Engineer: The target is a RinA family phage transcriptional activator from Anaerovibrio, possibly a single domain of it: MRKPADKRIRTVEWVLYNEQVLRVAVEEERERETVDTGKDPTARTAVRHATPIKSLMVEGREILKPEKWLHMLELVHEHIPKGDMKNVLQARYKRREHYRVTCRKLCMSQSKYQNTIRRIREYAQMVAIQEGLIKIVE

The starting binder is a nanobody, numbered sequentially along its chain: EVQLVESGGGQVETGGSLRLSCQASGSISSFYFVAWFRQRPGKEREFVATIFLGFDLTTYGSSVKGRFTISRDNAKSTVYLQMNSLKPEDTAVYYCYASLGGSGSWGQGTQVTVSS

Analyst: All structures and binding effects here are computed rather than measured.

Engineer: Is the binder's G54E variant predicted to bind the target more strongly?

Analyst: No, it appears comparable, so the starting design remains the current lead. In CDR2, G54 only grazes target R119, whereas glutamate forms a salt bridge with it. Binder F55 meanwhile loses contact with target Y123. The new charge pair may do little more than repay the cost of shedding water.

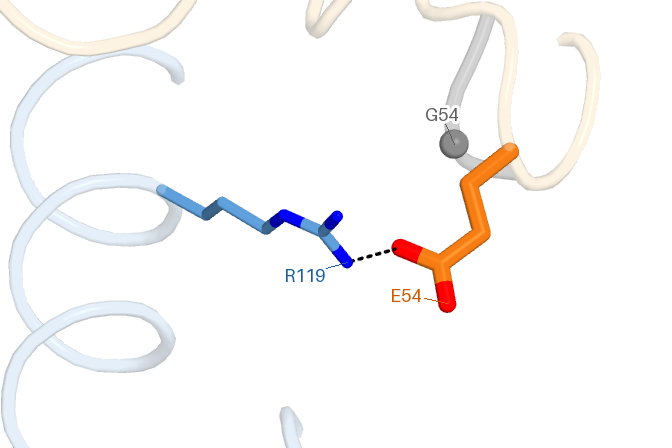
G54E beside target R119, with the old side chain gray, the new one orange and target residues blue. Each close-up shows one of several predicted models, with close polar atoms joined by dashes; the text counts only contacts that most of the models share.

Engineer: What is the expected binding outcome of F33K?

Analyst: Probably greatly diminished binding. Binder F33, in CDR1, rests against target E122 and M126, and the lysine variant yields no reliable complex. Lysine could in principle pair with the glutamate, but this site likely needs a nonpolar surface against the methionine.

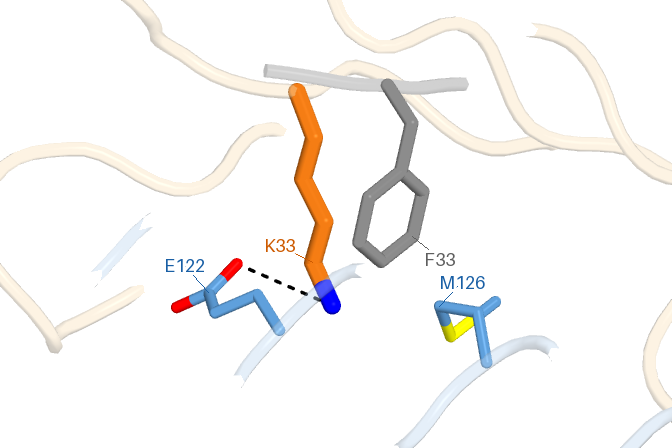
F33K with target E122 and M126.

Engineer: How would you describe the predicted impact of F52Y on binding?

Analyst: Positive, most likely, and it becomes the current lead. Both rings at this CDR2 position lie against target Y123 and M126, so tyrosine preserves the packing while adding a hydroxyl. Binder framework residue R45 also gains contact with target E138, but the local contacts don't explain the improvement.

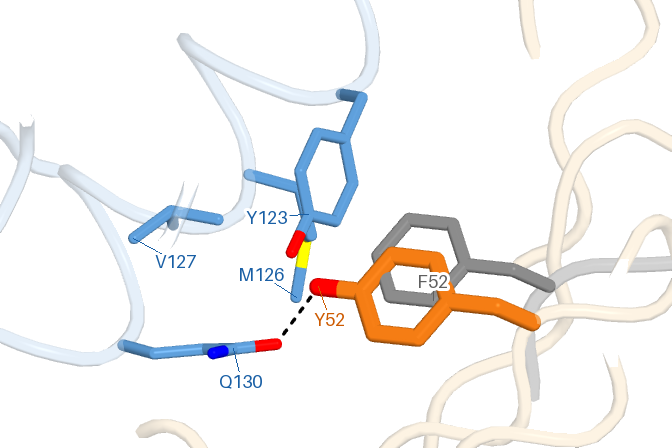
F52Y among target Y123, M126, V127 and Q130.

Engineer: Is predicted binding worse or better with Y32F+Y52F+L57N?

Analyst: Worse. In CDR1, binder residue 32 keeps target R119 but exchanges E122 for M85 and Y123. Residue 52 keeps target Y123 and loses M126, and in CDR2 the smaller, polar N57 gives up leucine's contact with target H79. Undoing the favorable F52Y plausibly contributes, though the substitutions can't be separated.

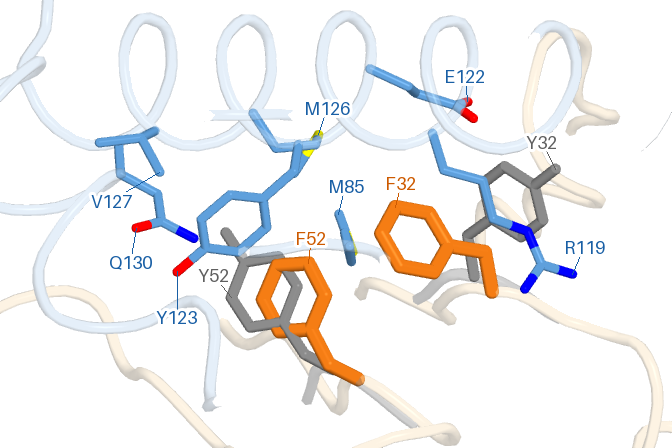
Y32F+Y52F with target M85, R119, E122, Y123 and M126.

Engineer: Imagine the current lead, which carries Y52, with only G54E added. How would its predicted affinity compare?

Analyst: Roughly unchanged, so it is not kept. Glutamate again turns a glancing contact with target R119 into a salt bridge, this time with no loss elsewhere. That suggests the charge pair alone is worth little.

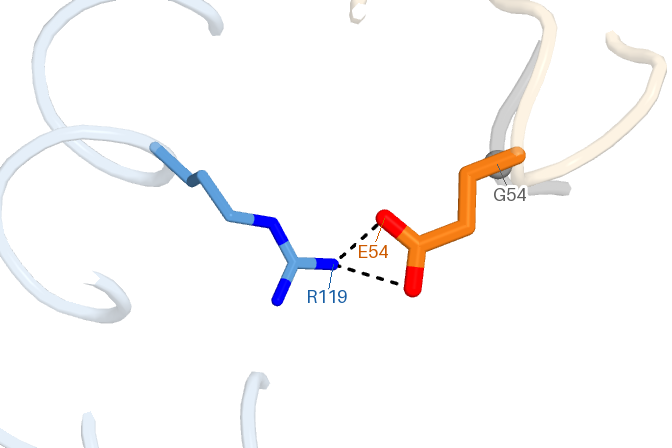
G54E next to target R119.

Engineer: Is the Y32S+Y52M+G54D variant predicted to bind more strongly?

Analyst: No, it appears to bind more weakly. Binder S32 hydrogen-bonds to target E122 in place of tyrosine's packing on R119 and E122. M52 holds target Y123 but not M126, D54 forms a salt bridge with target R119, and binder W106 loses target E138. The new polar links probably can't make up for the missing aromatic surface, though no single substitution can be blamed.

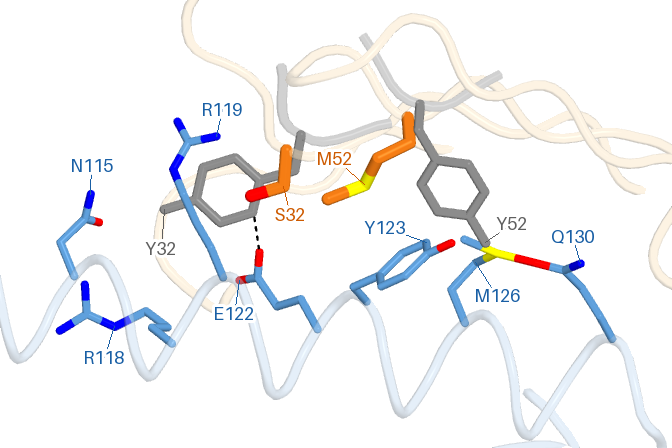
Y32S+Y52M with target R119, E122, Y123 and M126.

Engineer: What is the expected outcome of Y32K+G54H+G101Y?

Analyst: Probably much weaker binding, with no trustworthy docked structure. In the current lead, Y32 lies on target R119 and E122, while G54 brushes R119 and G101, in CDR3, brushes E122. Lysine near the arginine might be repelled, and rings replacing glycines might crowd the site, but both ideas are speculative.

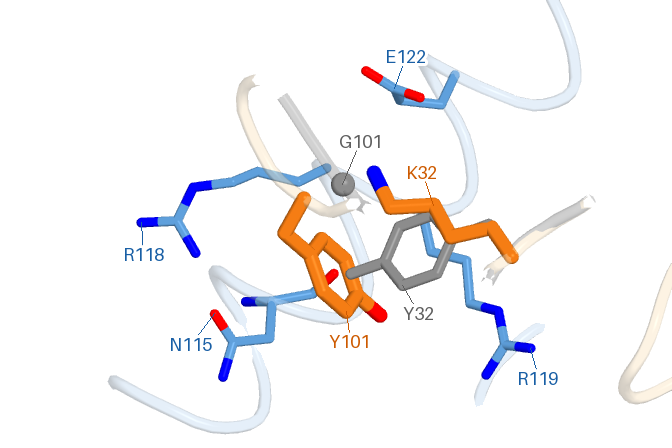
Y32K+G101Y laid onto the earlier design's pose, near target R118, R119 and E122.

Engineer: How would you describe the predicted impact of T50F?

Analyst: Strongly negative, most likely. Binder T50, in CDR2, touches target M126, and phenylalanine reaches Y123 as well. Binder G101 gains a backbone hydrogen bond to target E122, but Y52 loses target M126 and F55 loses target Y123. The large ring seems to displace neighbors that already fit well.

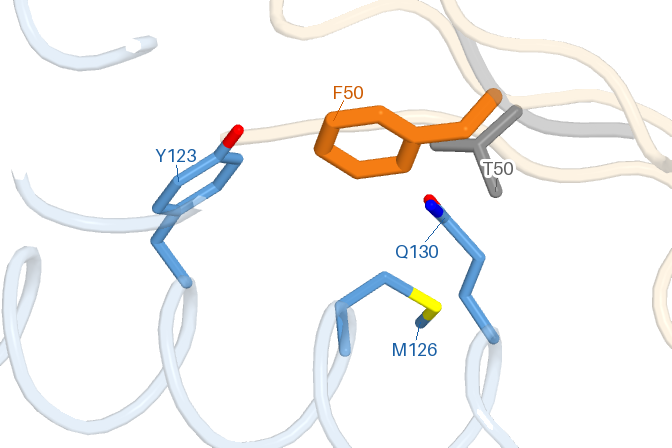
T50F with target Y123, M126 and Q130.

Engineer: Is predicted binding worse or better with F55L?

Analyst: Neither; it is about unchanged, and the current lead keeps phenylalanine. That CDR2 ring sits against target P81 and Y123, and leucine retains both while also reaching M85. This pocket appears to accept a sizable hydrophobic side chain whether or not it is aromatic.

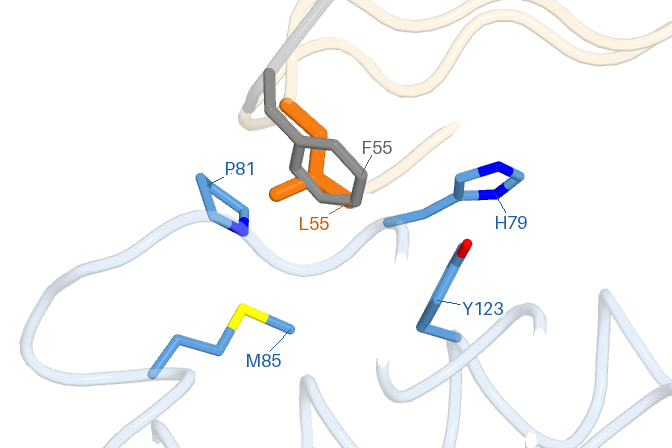
F55L among target H79, P81, M85 and Y123.

Engineer: Suppose the binder differs from the current lead only by Y97E. How would its predicted affinity compare?

Analyst: It would be lower. Y97, at the start of CDR3, covers target I136, while glutamate makes no lasting contact. Binder L100 picks up target Q125, M126 and I129, but binder Y32 and the G102 backbone both let go of target E122. A charge is probably a poor partner for isoleucine, and the loop seems to shift in response.

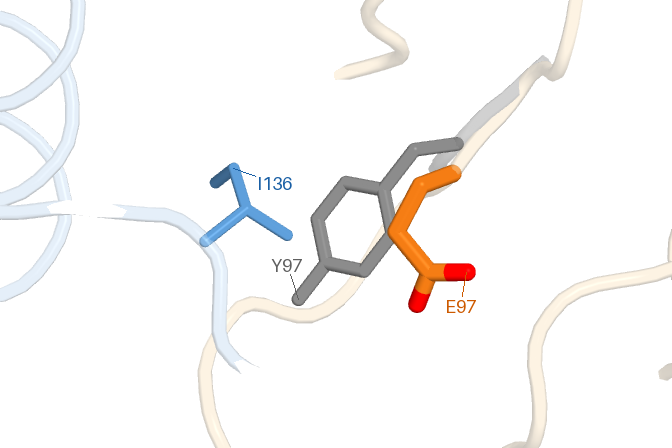
Y97E beside target I136.

Engineer: Is the L57E+T59D+Y97L variant predicted to bind more strongly?

Analyst: No, it appears far weaker, and no dependable binding arrangement emerges. The substitutions replace binder L57 against target H79, the CDR2 residue T59 that hydrogen-bonds to target Q130, and Y97 against target I136. Adding acids near target E131 could be unfavorable, but the cause is unresolved.

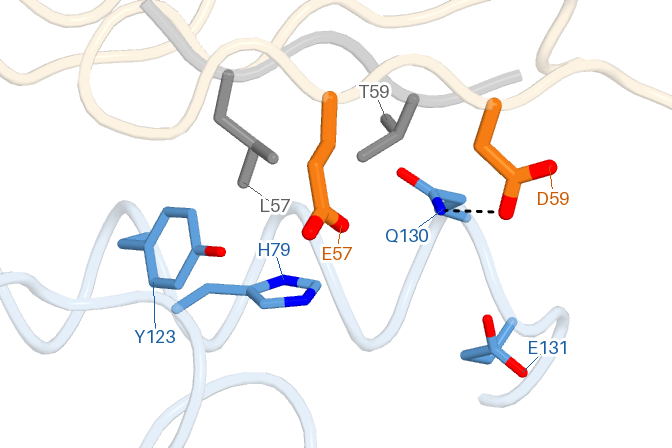
L57E+T59D with target H79, Y123, Q130 and E131.

Engineer: What is the expected outcome of Y32E+F33K+T59H?

Analyst: Probably severely diminished binding, again without a credible complex. The binder gives up the Y32 ring on target R119 and E122, the F33 ring on target M126, and the threonine that bonds to target Q130. F33K alone was already very damaging, so this says little about the other substitutions.

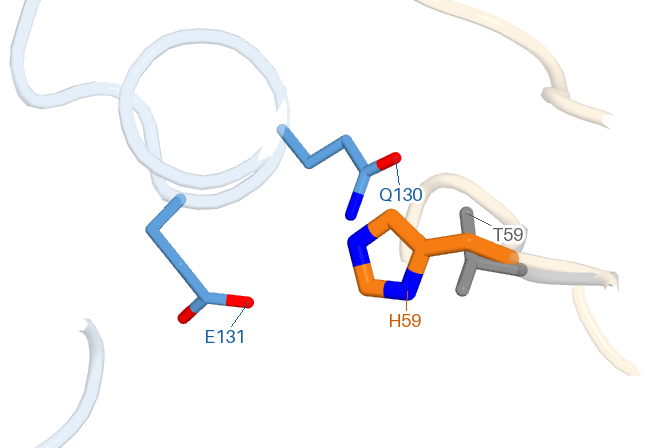
T59H laid onto the earlier design's pose, near target Q130 and E131.

Engineer: How would you describe the predicted impact of G104Y?

Analyst: Positive, most likely, and it joins F52Y in the current lead. Binder G104, in CDR3, has no consistent contact, whereas tyrosine both lies against target E122 and hydrogen-bonds to it. Binder framework residue W106 also gains a hydrogen bond to the backbone of target V137. The ring seems to use vacant space without dislodging its neighbors.

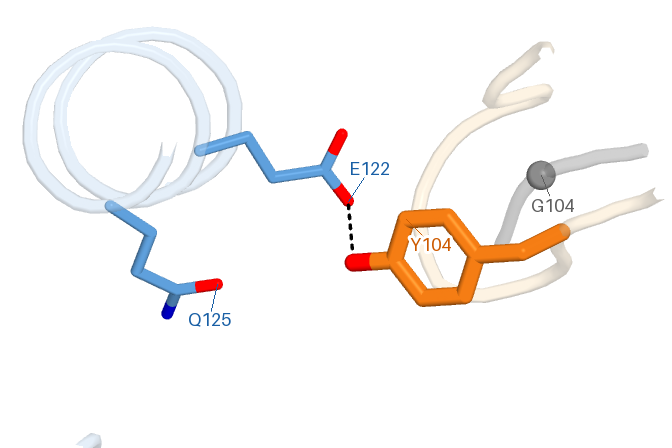
G104Y with target E122 and Q125.

Engineer: Is predicted binding worse or better with Y52E?

Analyst: Much worse. Glutamate keeps target Y123 and forms a salt bridge with R119, but abandons M126. Binder F31 and F55 gain contacts with target R119, and F33 with target E122. However, F55 leaves target P81 and Y123, and binder E44 loses its salt bridge to target K135. Putting a charge in this hydrophobic cluster apparently unsettles the wider interface.

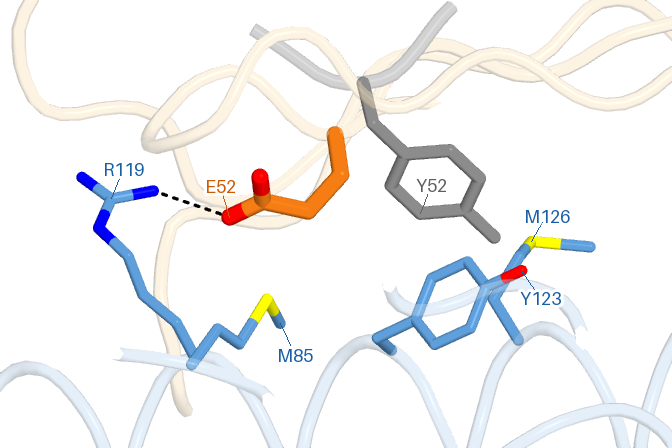
Y52E among target M85, R119, Y123 and M126.

Engineer: Imagine the current lead with only T50M changed. How would its predicted affinity compare?

Analyst: It would be lower. Threonine here only skims target M126, while methionine presses against both M126 and Y123. Binder F33 gains target E122, but F55 loses target Y123, and Y104 loses its packing and hydrogen bond with target E122. As with T50F, crowding is the likely cause, perhaps milder because methionine is flexible.

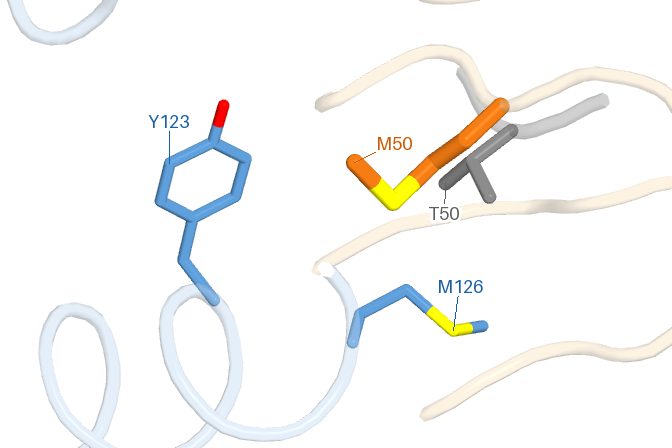
T50M with target Y123 and M126.

Engineer: Is the F55G variant predicted to bind more strongly?

Analyst: No, it appears to bind far more weakly. In the current lead, F55 nestles among target I80, P81, M85 and Y123, and glycine holds none of them. Binder F33 gains target E122, but G102 and Y104 lose it. Since leucine was tolerated, hydrophobic bulk is probably what this pocket needs.

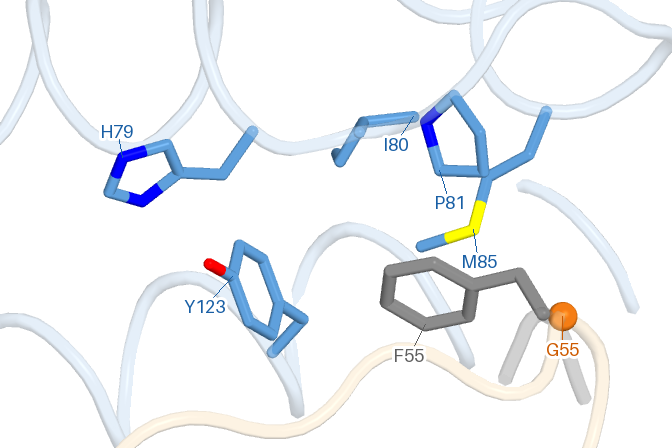
F55G among target H79, I80, P81, M85 and Y123.

Engineer: What is the expected outcome of F31H?

Analyst: Probably diminished binding. Either side chain at this CDR1 position hardly reaches target R119, so direct contacts don't account for it. Binder Y104 does lose its packing and hydrogen bond with target E122, which hints at an indirect effect on loop shape.

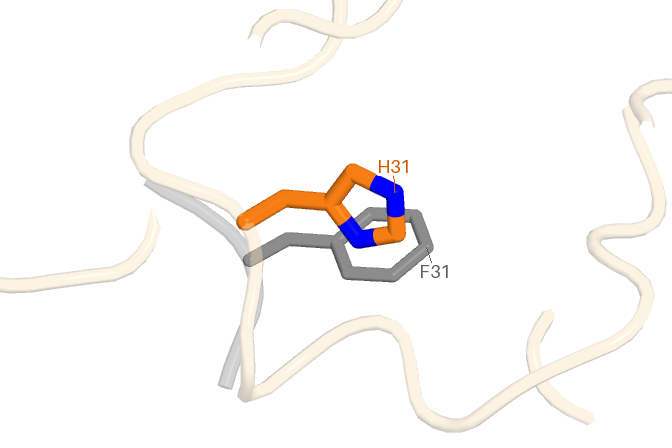
F31H, with no target residue close enough to be drawn.

Engineer: How would you describe the predicted impact of G54E+L57W+G101S?

Analyst: Positive, most likely, and all three are carried forward. Binder E54 forms a salt bridge with target R119 and a hydrogen bond to Y123. L57 touched target H79 and Y123, while W57 spreads over L75, H79 and V127. S101 makes no stable contact where glycine grazed target R118 and E122.

Binder Y32 and F33 gain target Y123, and Y52 gains target V127. In exchange, Y32 loses target N115 and R118, and G102 loses its backbone bond to target E122. Because G54E alone was neutral, tryptophan's broad hydrophobic face is a tempting explanation, but no variant isolates it.

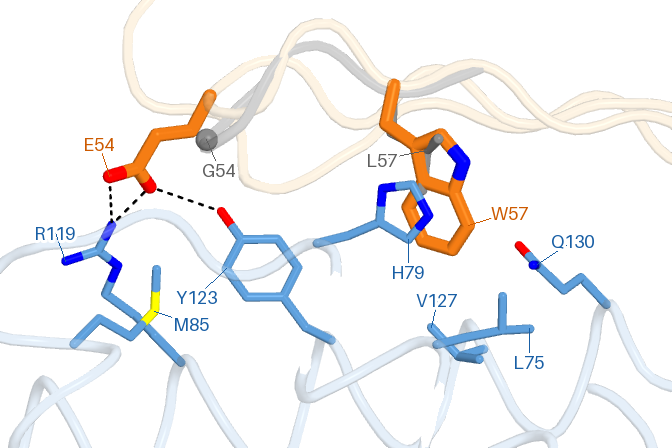
L57W+G54E with the old binder laid onto the new pose, among target L75, H79, R119, Y123 and V127.

Engineer: Which design is best overall?

Analyst: The one carrying F52Y+G54E+L57W+G101S+G104Y. It is predicted to bind far better than the starting design, with a confidently modelled interface. Its sequence is: EVQLVESGGGQVETGGSLRLSCQASGSISSFYFVAWFRQRPGKEREFVATIYLEFDWTTYGSSVKGRFTISRDNAKSTVYLQMNSLKPEDTAVYYCYASLSGSYSWGQGTQVTVSS

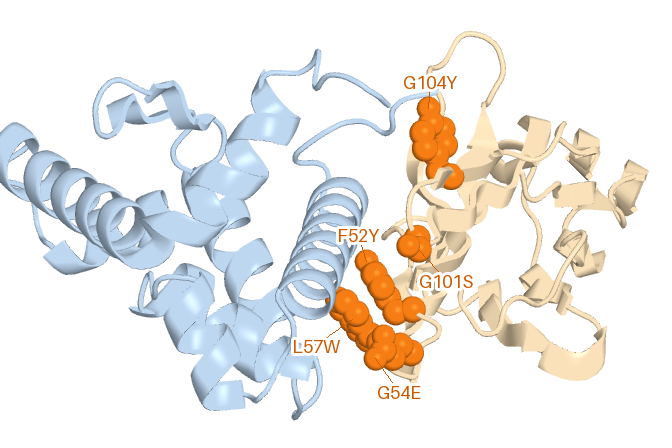
The whole final complex, with the target pale blue, the binder pale orange and side chains that differ from the start as orange spheres.

Engineer: What does this target want from a binder?

Analyst: The predictions favor hydrophobic cover over the target helix bearing Y123, M126 and V127. Binder F33 and Y52 supply rings there, with tyrosine preferred to phenylalanine at 52. Position 55 needs a bulky nonpolar side chain, phenylalanine or leucine, against target P81 and M85. Position 50 does best staying small, like threonine. Tryptophan at 57 extends the cover to target L75 and H79, though its support comes only from a combination.

Binder framework residues F37 and F47 also meet target M126, while F37, Y97 and W106 gather around target I136. Tyrosine is favored over glycine at 104, although in the final model it rests on target M1 rather than E122, so its exact role is uncertain. Binder F31 and Y32 are also worth keeping.

Polar contacts complete the modelled interface: binder T59 and Y52 bond to target Q130, S99 to target E122, and E44, R45 and E54 pair with target K135, E138 and R119, respectively. The predictions argue against charges at binder positions 33, 52 and 97, extra bulk at 50, emptying the pocket at 55, and giving up aromatic packing to gain a salt bridge.